# Side-chain swaps in a minibinder against thiamine-phosphate synthase

The target is bacterial thiamine-phosphate synthase, an enzyme of vitamin B1 biosynthesis.

Target sequence: MQFDLTLYLITDDGYLEGRDWLKAIEDAIKGGVTIVQYRSKGSSKTNREMYEELLQLRELTKRYNIPLIVNDRIDLALAVDADGVHIGQDDLPAEVVRKILGKEKIIGISTHSIEEVKEANNLPVDYIAFGSIFRTPTKEKPIVVGTELLKEAKKVAKKPLVAIGGIMPYNVDEVIKAGADGVAVISAILGFQDTFKSAESMKRAIERTRRELRFLNL

Starting minibinder, 94 residues: GGEELLAAMRELQGFDFRDQAYVDALLAEMKAALKAEERGELTADELERLYRLFRDVIAAYEAEEEPADPLDPYTIYQYANYFIDAYREFLRQQ

Structure prediction before any mutation:
Amino acid sequence: MQFDLTLYLITDDGYLEGRDWLKAIEDAIKGGVTIVQYRSKGSSKTNREMYEELLQLRELTKRYNIPLIVNDRIDLALAVDADGVHIGQDDLPAEVVRKILGKEKIIGISTHSIEEVKEANNLPVDYIAFGSIFRTPTKEKPIVVGTELLKEAKKVAKKPLVAIGGIMPYNVDEVIKAGADGVAVISAILGFQDTFKSAESMKRAIERTRRELRFLNL
Amino acid sequence: GGEELLAAMRELQGFDFRDQAYVDALLAEMKAALKAEERGELTADELERLYRLFRDVIAAYEAEEEPADPLDPYTIYQYANYFIDAYREFLRQQ
Repeated sequence: MQFDLTLYLITDDGYLEGRDWLKAIEDAIKGGVTIVQYRSKGSSKTNREMYEELLQLRELTKRYNIPLIVNDRIDLALAVDADGVHIGQDDLPAEVVRKILGKEKIIGISTHSIEEVKEANNLPVDYIAFGSIFRTPTKEKPIVVGTELLKEAKKVAKKPLVAIGGIMPYNVDEVIKAGADGVAVISAILGFQDTFKSAESMKRAIERTRRELRFLNL
Repeated sequence: GGEELLAAMRELQGFDFRDQAYVDALLAEMKAALKAEERGELTADELERLYRLFRDVIAAYEAEEEPADPLDPYTIYQYANYFIDAYREFLRQQ
């Protein structure tokens, strides 16, 4: 399956709390989001609740022809026929996930070092996420790697590489110039009420930078 | 440095969001300030003084009803909020 990592929205229970969450995501898609990950890390939702939310999100993403990726939960991804999953370094091994999902589903994997990127090249995954690039408000992120290490990661990566962590309209130019194939964001879009304009702001910054690089033959 | 950013921001206190040349200059200086903060290049005094200027941008943006490009005023609003949040976090860490 072909997929576009340009503007990768990741859902967050906190930023969506108390909102019309499906409309917020729909508006972000209209603003330029190219791929969506459902991510729910809180203990406040039951498996039934997550399944019901995923059914709604699946219908929405199908309407817009946007791939739907499920974080961690292979069982929920199968239950709603999502387009793929995203796994971390402590989740099931990628080979096992590929065996469960088959050849056609998208598998992405988180990496936090050059060594992990090199290892991911030899895994049956379709894309590599690398981060955190910048300082982020979450305390769960371990290390800020920066754009210089992102450049190195892109040079050694043999698969599409999406950058993540603290990426905003004002700094995304550095990320694209470092060679990222796309950017994954949470707060840059969901941290504002108008998610259409927030997505549009990110998309415009990305496209302007890509245009500049093409003009300079870089 | 930070004193150059402060000087530039002070010259941009007209808040004419319908003038594209003004908006472009303001966005460039706000972006530079945000990057300097992210890189740890600003002193505590410079952070506080820029914070006050960015608050003035928020107040001016909220008063503006007829933007030249509706995305540009929104981008200014986002940049101002990013800096305000960064300064509040700096204060918590003191």

All structures and outcomes reflect a model's prediction of the interface, and none comes from an experiment.

The site combines nonpolar and aromatic loop residues (Phe134, Met168, Pro169, Tyr170, Phe192) with polar and charged neighbours, including Asp173, Glu174 and the helical stretch from Lys197 to Arg204. The binder meets it mainly with helices 2 and 4. Below, residues numbered under 100 are the binder's and all higher numbers are the target's. Each mutant is made from and compared with the parent, the best design so far.

## Glutamate 38 to methionine, aspartate 72 to glutamine

Predicted affinity falls sharply, and the mutant has no reliable pose. In the parent, Glu38 lies against Phe134 and hydrogen-bonds to Tyr170 and Asn171, while Asp72 forms a salt bridge with Arg204. Methionine is poorly suited to those hydrogen bonds and glutamine lacks the charge, so either swap may contribute.

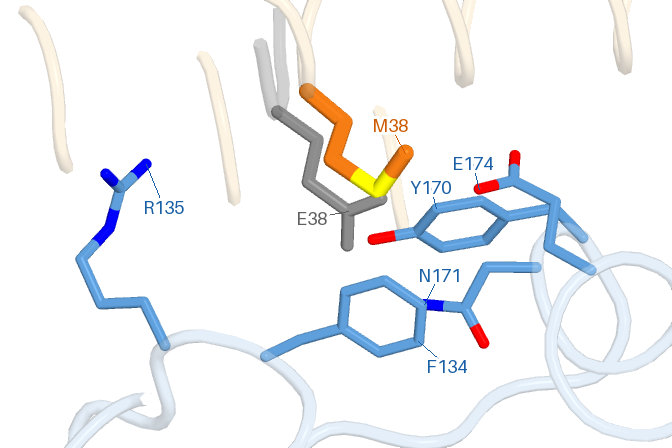
Glutamate 38 to methionine near Phe134, Tyr170 and Asn171, with the old side chain gray, the new one orange and target residues blue. The close-ups each come from a single predicted structure, whose polar contacts are dashed; some don't hold up in repeat predictions, and the text doesn't count them.

## Lysine 35 to arginine, tyrosine 74 to glutamine, glutamine 78 to leucine, tyrosine 79 to leucine

This mutant greatly underperforms in silico, with no dependable placement. Arginine keeps the charge that pairs Lys35 with Asp173 and Glu174. However, the rings covering Lys197 and Ser198 (Tyr74) and Pro169 and Tyr170 (Tyr79) are gone, and leucine cannot reproduce Gln78's hydrogen bonds to Ser198 and Ser201. The four effects cannot be separated.

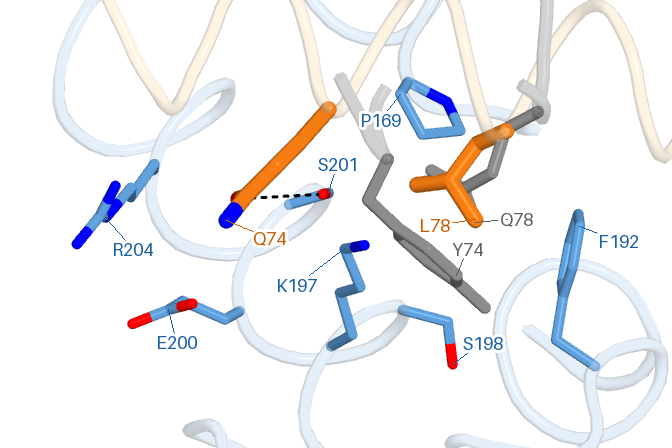
Glutamine 78 to leucine and tyrosine 74 to glutamine, with Phe192, Lys197, Ser198 and Ser201.

## Leucine 34 to methionine, glutamate 37 to methionine

Computed binding is essentially unchanged, and the parent stays. Met34 rests on Tyr170 as leucine does, a fair exchange between flexible nonpolar chains. Met37 gives up the salt bridge to Arg135, which therefore seems dispensable.

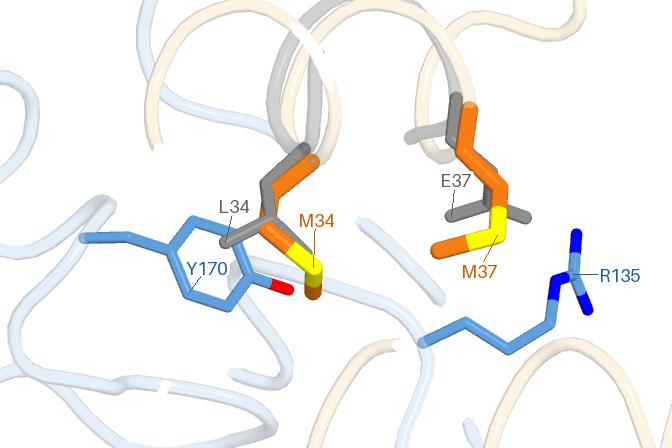
Leucine 34 and glutamate 37 to methionine, beside Arg135 and Tyr170.

## Alanine 25 to glutamate, glutamate 65 to proline, asparagine 81 to serine, tyrosine 82 to phenylalanine

Predicted affinity rises, and all four swaps enter the parent. Ser81 sits against Phe192, which asparagine only grazes. Phe82 keeps tyrosine's contacts with Met168, Pro169, Tyr170 and Phe192, a largely nonpolar patch that may have little use for a hydroxyl. Positions 25 and 65 make no lasting target contact, and Glu38 loses its hydrogen bond to Tyr170. Closer nonpolar packing is a plausible but unproven cause.

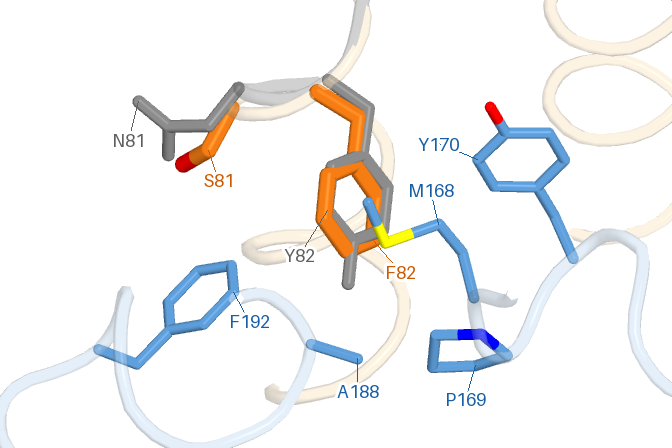
Tyrosine 82 to phenylalanine and asparagine 81 to serine, with Met168, Pro169, Tyr170 and Phe192.

## Glutamate 38 to phenylalanine, phenylalanine 82 to lysine

The pair is expected to reduce affinity severely and yields no trustworthy pose. A bulky ring replaces Glu38's polar link to Asn171, and a charge replaces the ring that covers Met168, Pro169, Tyr170 and Phe192. Both appear mismatched to their surroundings.

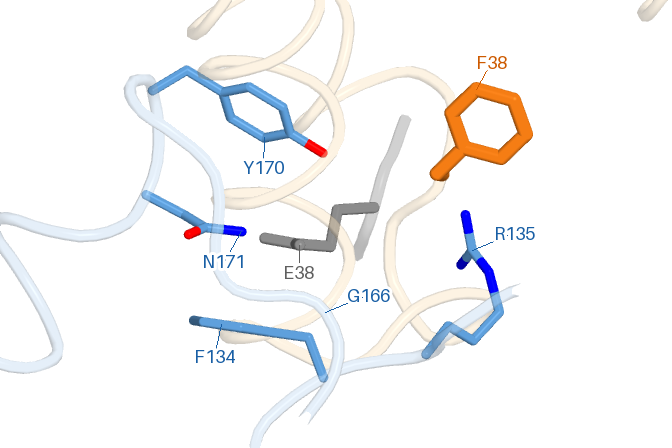
Glutamate 38 to phenylalanine, overlaid on the parent's pose near Phe134, Tyr170 and Asn171.

## Glutamate 38 to aspartate, tyrosine 74 to glutamate

Computed binding drops steeply, leaving the pose uncertain. Aspartate keeps the charge but is one carbon shorter and may not reach Asn171. Glu74 removes the ring lying along Asp194, Lys197 and Ser198, and could be repelled by Asp194.

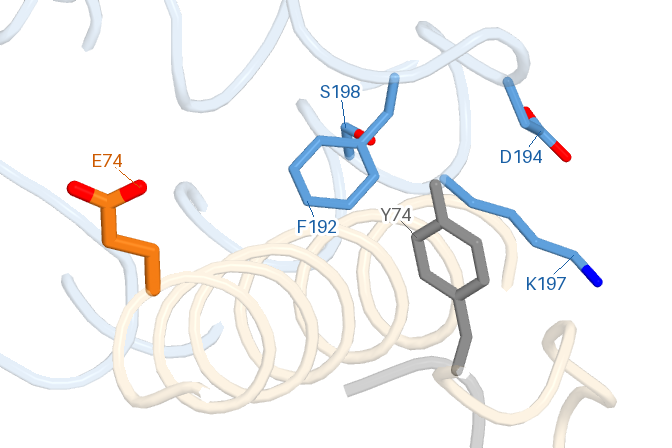
Tyrosine 74 to glutamate, overlaid on the parent's pose beside Asp194, Lys197 and Ser198.

## Glutamate 37 to arginine, isoleucine 58 to lysine

The mutant is superior by the score and becomes the parent. Arg37 abandons the Arg135 salt bridge and only brushes Tyr170, while position 58 in helix 3 has no stable target contact before or after. Glu38 regains its hydrogen bond to Tyr170. That may help, as may added positive charge facing an acidic part of the site, but the contacts do not settle it.

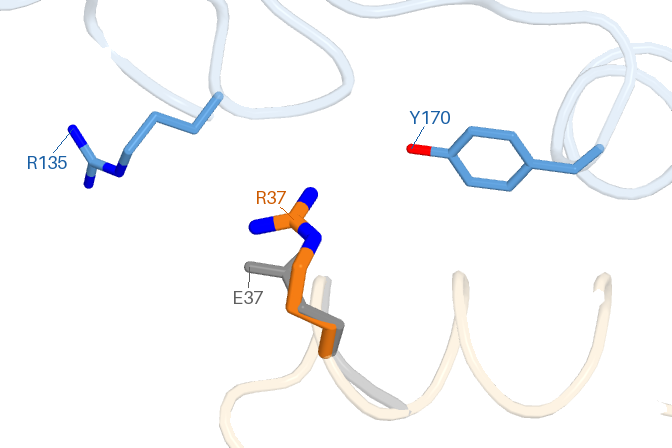
Glutamate 37 to arginine, with Arg135 and Tyr170.

## Leucine 71 to tryptophan, tyrosine 79 to valine

A large fall in predicted affinity follows. Trp71 keeps Glu200 and Arg204 but loses Ser201, and the short Val79 keeps Tyr170 but loses Pro169. Lys35 also loses its Asp173 salt bridge and its packing on Tyr170 and Glu174, suggesting that the binder shifts. New links from Lys31 to the Tyr170 backbone and from Asp72 to Arg208 do not compensate.

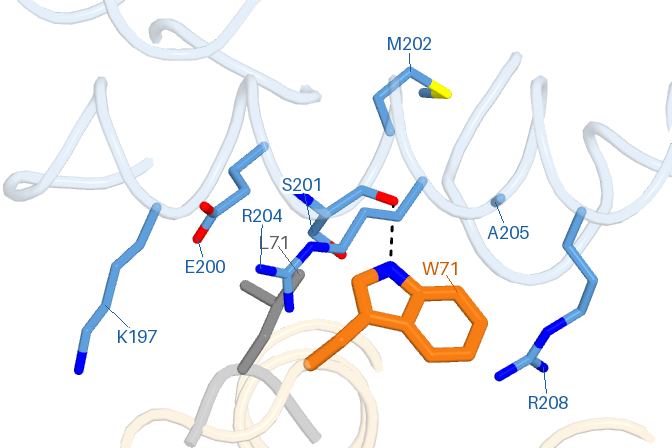
Leucine 71 to tryptophan, with Glu200, Ser201, Arg204 and Arg208.

## Leucine 34 to tyrosine, tyrosine 79 to isoleucine

This combination is far inferior by the score and cannot be placed with confidence. Both parent residues touch Tyr170. Tyrosine may crowd a space that accepts leucine or methionine, while the branched isoleucine probably cannot span Pro169 and Tyr170 as Tyr79 does.

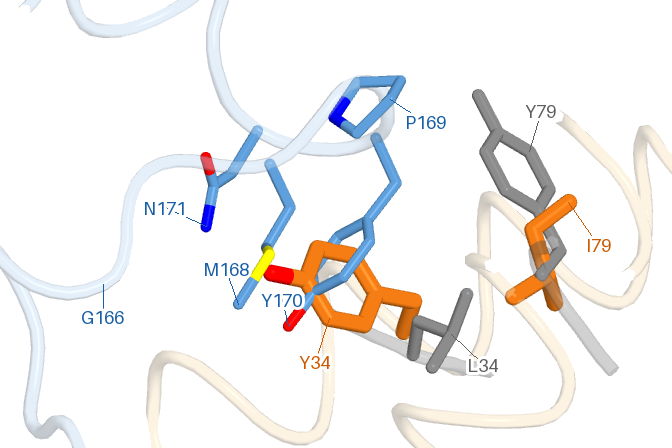
Leucine 34 to tyrosine and tyrosine 79 to isoleucine, overlaid on the parent's pose around Pro169 and Tyr170.

## Alanine 68 to phenylalanine, tyrosine 74 to phenylalanine

Computed binding goes up, and both swaps are carried forward. Phe74 loses tyrosine's hydrogen bonds to Ser198 and the Asp194 backbone, yet still lies along Asp194, Lys197 and Ser198, so the ring seems to matter more than the hydroxyl. Phe68, in a loop, makes slight contact with Lys197 where alanine has none, and Leu71 now reaches Lys197 too. Better cover of that lysine's hydrocarbon stem may explain the gain.

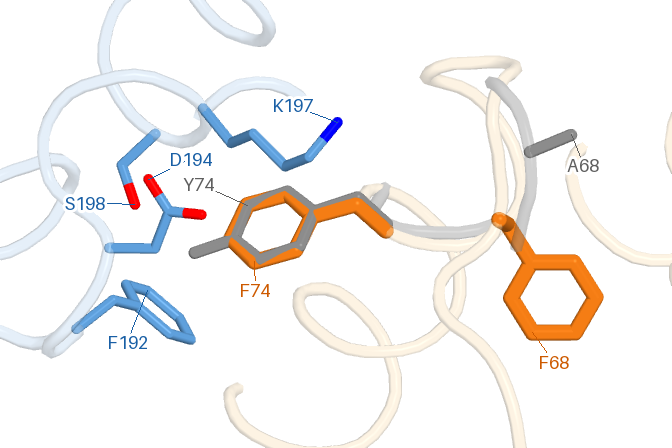
Tyrosine 74 and alanine 68 to phenylalanine, with Asp194, Lys197 and Ser198.

## Glutamate 38 to leucine, arginine 39 to lysine

The mutant underperforms in silico by a wide margin, without a credible pose. Leucine cannot make Glu38's hydrogen bonds to Tyr170 and Asn171. Lysine keeps Arg39's charge, though its shorter reach may weaken the salt bridge to Glu174.

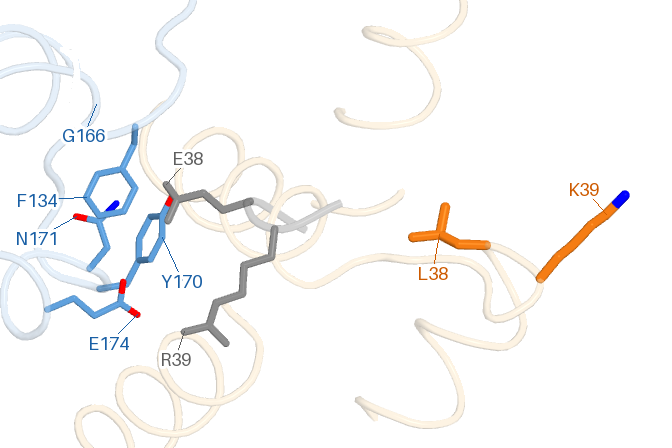
Glutamate 38 to leucine and arginine 39 to lysine, overlaid on the parent's pose near Tyr170, Asn171 and Glu174.

## Phenylalanine 74 to methionine, tyrosine 79 to arginine

Predicted affinity plunges, and no pose is well supported. Methionine lacks the flat face that Phe74 presents to Asp194, Lys197 and Ser198. Arginine puts a charged, flexible chain where Tyr79 covers Pro169 and Tyr170. Losing either ring could be responsible.

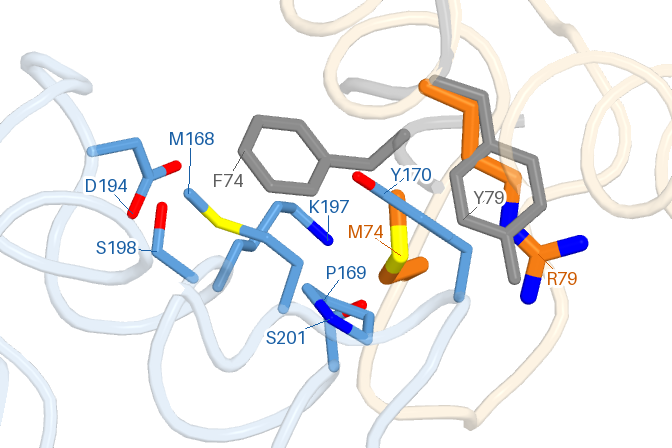
Phenylalanine 74 to methionine and tyrosine 79 to arginine, overlaid on the parent's pose with Pro169, Tyr170, Lys197 and Ser198.

## Arginine 39 to lysine, aspartate 72 to serine

Computed binding holds about level, and the parent is retained. The salt bridges to Glu174 and Arg204 both disappear, so these pairs seem to add little, perhaps because water competes for them. This points to position 38 as the likelier problem in the earlier mutants that combined it with swaps at 39 or 72.

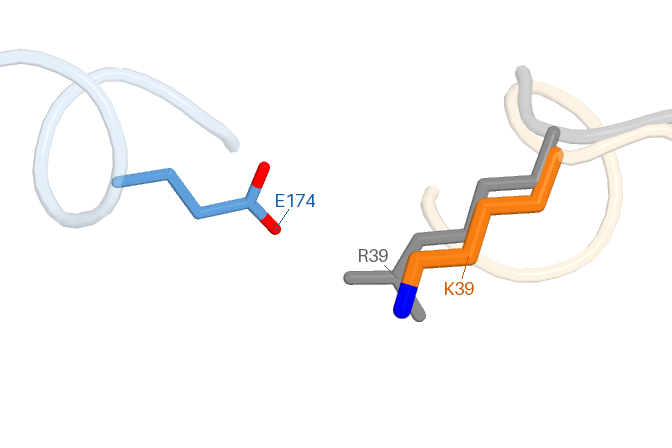
Arginine 39 to lysine, beside Glu174.

## Lysine 31 to tyrosine, tyrosine 79 to tryptophan

These swaps are expected to reduce affinity greatly. Tyr31 trades lysine's Asp173 salt bridge and Tyr170 packing for a hydrogen bond to Asp173. Trp79 touches Tyr170 but not Pro169, so a larger ring does not ensure wider cover. Lys35 also stops packing on Tyr170 and Glu174, and Arg39 loses its salt bridge, as though helix 2 is displaced.

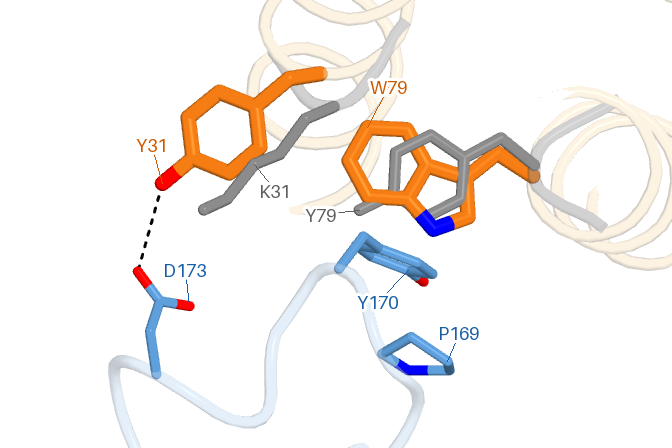
Lysine 31 to tyrosine and tyrosine 79 to tryptophan, with Pro169, Tyr170 and Asp173.

## Proline 70 to serine, threonine 75 to isoleucine

The mutant outperforms the parent in silico and replaces it. Ile75 exchanges threonine's hydrogen bond to Ser201 for packing against that residue, which Leu71 no longer touches. The larger nonpolar chain may fill this space better. Loop position 70 has no persistent target contact either way, though removing proline could help by freeing the backbone.

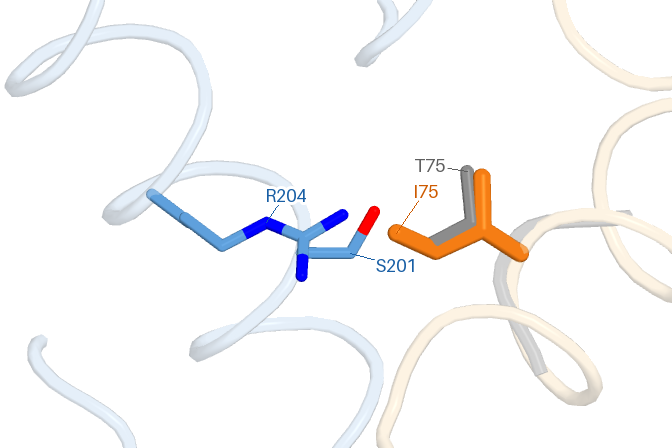
Threonine 75 to isoleucine, with Ser201 and Arg204.

## Leucine 71 to serine, phenylalanine 74 to leucine

Computed binding goes down drastically, and the pose becomes unreliable. In the parent, Leu71 covers Lys197, Glu200 and Arg204, and Phe74 covers Phe192, Asp194, Lys197 and Ser198. Both replacements are smaller and probably leave this stretch poorly packed.

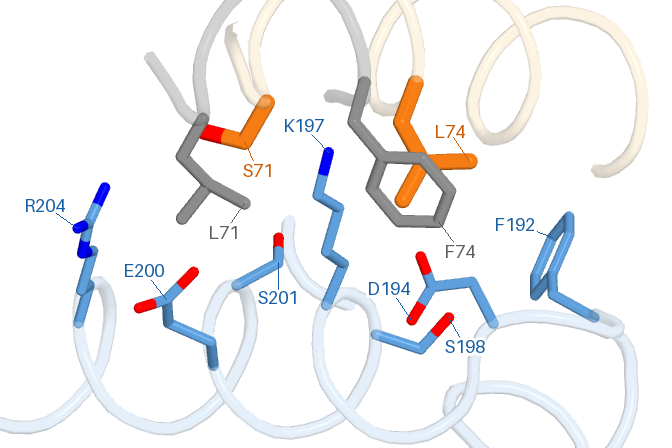
Phenylalanine 74 to leucine and leucine 71 to serine, with Phe192, Lys197, Glu200 and Arg204.

## Isoleucine 75 to serine, tyrosine 79 to isoleucine

By the score, this mutant is much inferior. Ser75 scarcely reaches Ser201, and Ile79 keeps Tyr170 but loses Pro169. Lys31 and Lys35 both lose their salt bridges to Asp173, and Lys35 leaves Tyr170. As with valine and tryptophan at 79, losing Pro169 accompanies disruption along helix 2, suggesting that Tyr79 helps seat both helices.

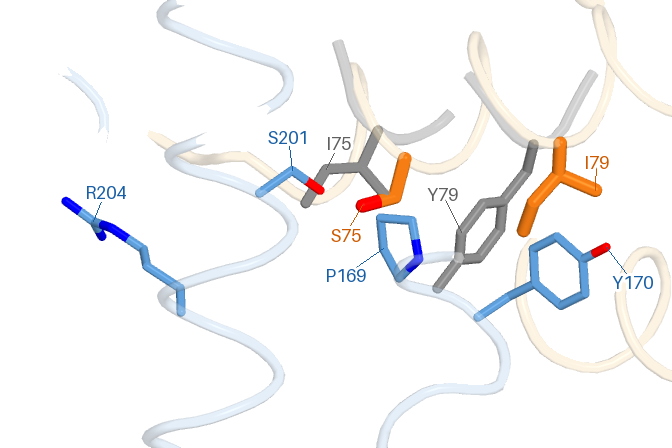
Tyrosine 79 to isoleucine and isoleucine 75 to serine, with Pro169, Tyr170 and Ser201.

## Glutamate 38 to leucine, aspartate 72 to tryptophan

Predicted affinity falls, though less steeply than in the earlier Leu38 mutant. Leucine keeps Phe134 but loses the Tyr170 contact and both hydrogen bonds. Trp72 gives up the Arg204 salt bridge and finds no replacement. Ile75 also leaves Ser201, and Tyr79 leaves Pro169. Since serine at 72 is tolerated, the lost Glu38 bonds are a likelier cause than the lost bridge, though tryptophan's bulk may contribute.

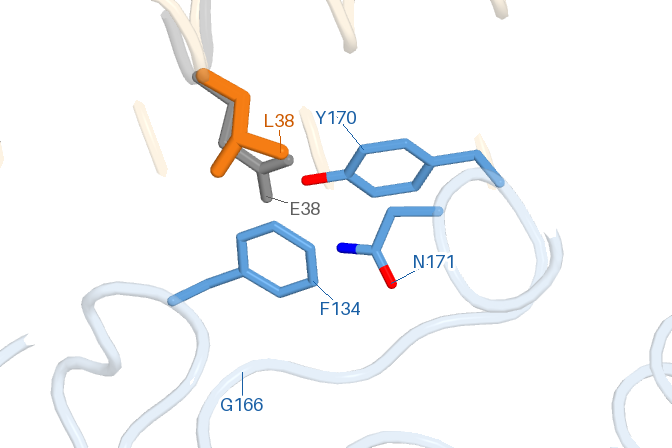
Glutamate 38 to leucine, with Phe134, Tyr170 and Asn171.

## The resulting design

The best design is the parent established by proline 70 to serine and threonine 75 to isoleucine. It also carries Glu25, Arg37, Lys58, Pro65, Phe68, Phe74, Ser81 and Phe82. Its interface is confidently modelled, and its predicted affinity is far above that of the starting design.

Final sequence: GGEELLAAMRELQGFDFRDQAYVDELLAEMKAALKARERGELTADELERLYRLFRDVKAAYEAEPEPFDSLDPFIIYQYASFFIDAYREFLRQQ

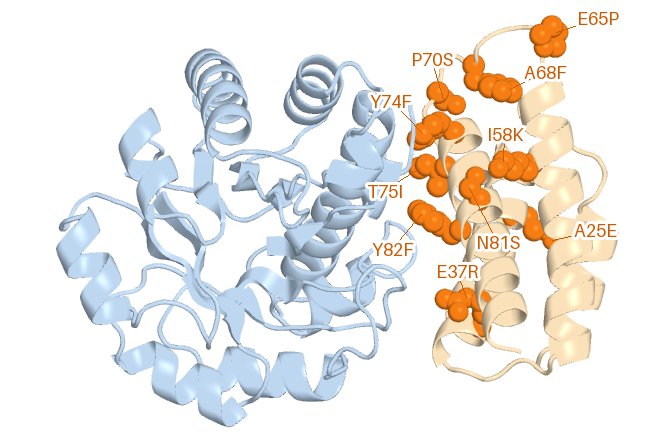
The final complex, with the target pale blue, the binder pale orange and side chains that differ from the start as orange spheres.

## What the target wants from a binder

The predictions favor close, largely aromatic packing from helix 4: phenylalanine at 82 on Met168, Pro169, Tyr170 and Phe192, tyrosine at 79 across Pro169 and Tyr170, and phenylalanine at 74 along Asp194, Lys197 and Ser198. Leu71 and Ile75 extend the nonpolar cover along the target helix. Tyr77 and the small Ser81 meet Phe192, and Gln78 hydrogen-bonds to Ser198 and Ser201.

On helix 2, they favor glutamate at 38 to hydrogen-bond with Tyr170 and Asn171, despite the like charge of nearby Glu174. Leucine or methionine suits 34, and lysines at 31 and 35 both touch Tyr170 and pair with Asp173. The salt bridges from 37, 39 and 72 appear optional.

The predictions disfavor every mutant that replaces Glu38 or Tyr79, removes the ring at 74, puts a charge at 82, or makes 71 much larger or smaller. Because all swaps are tested in combination, these preferences are inferences, best supported at positions 38, 74 and 79, where the pattern recurs.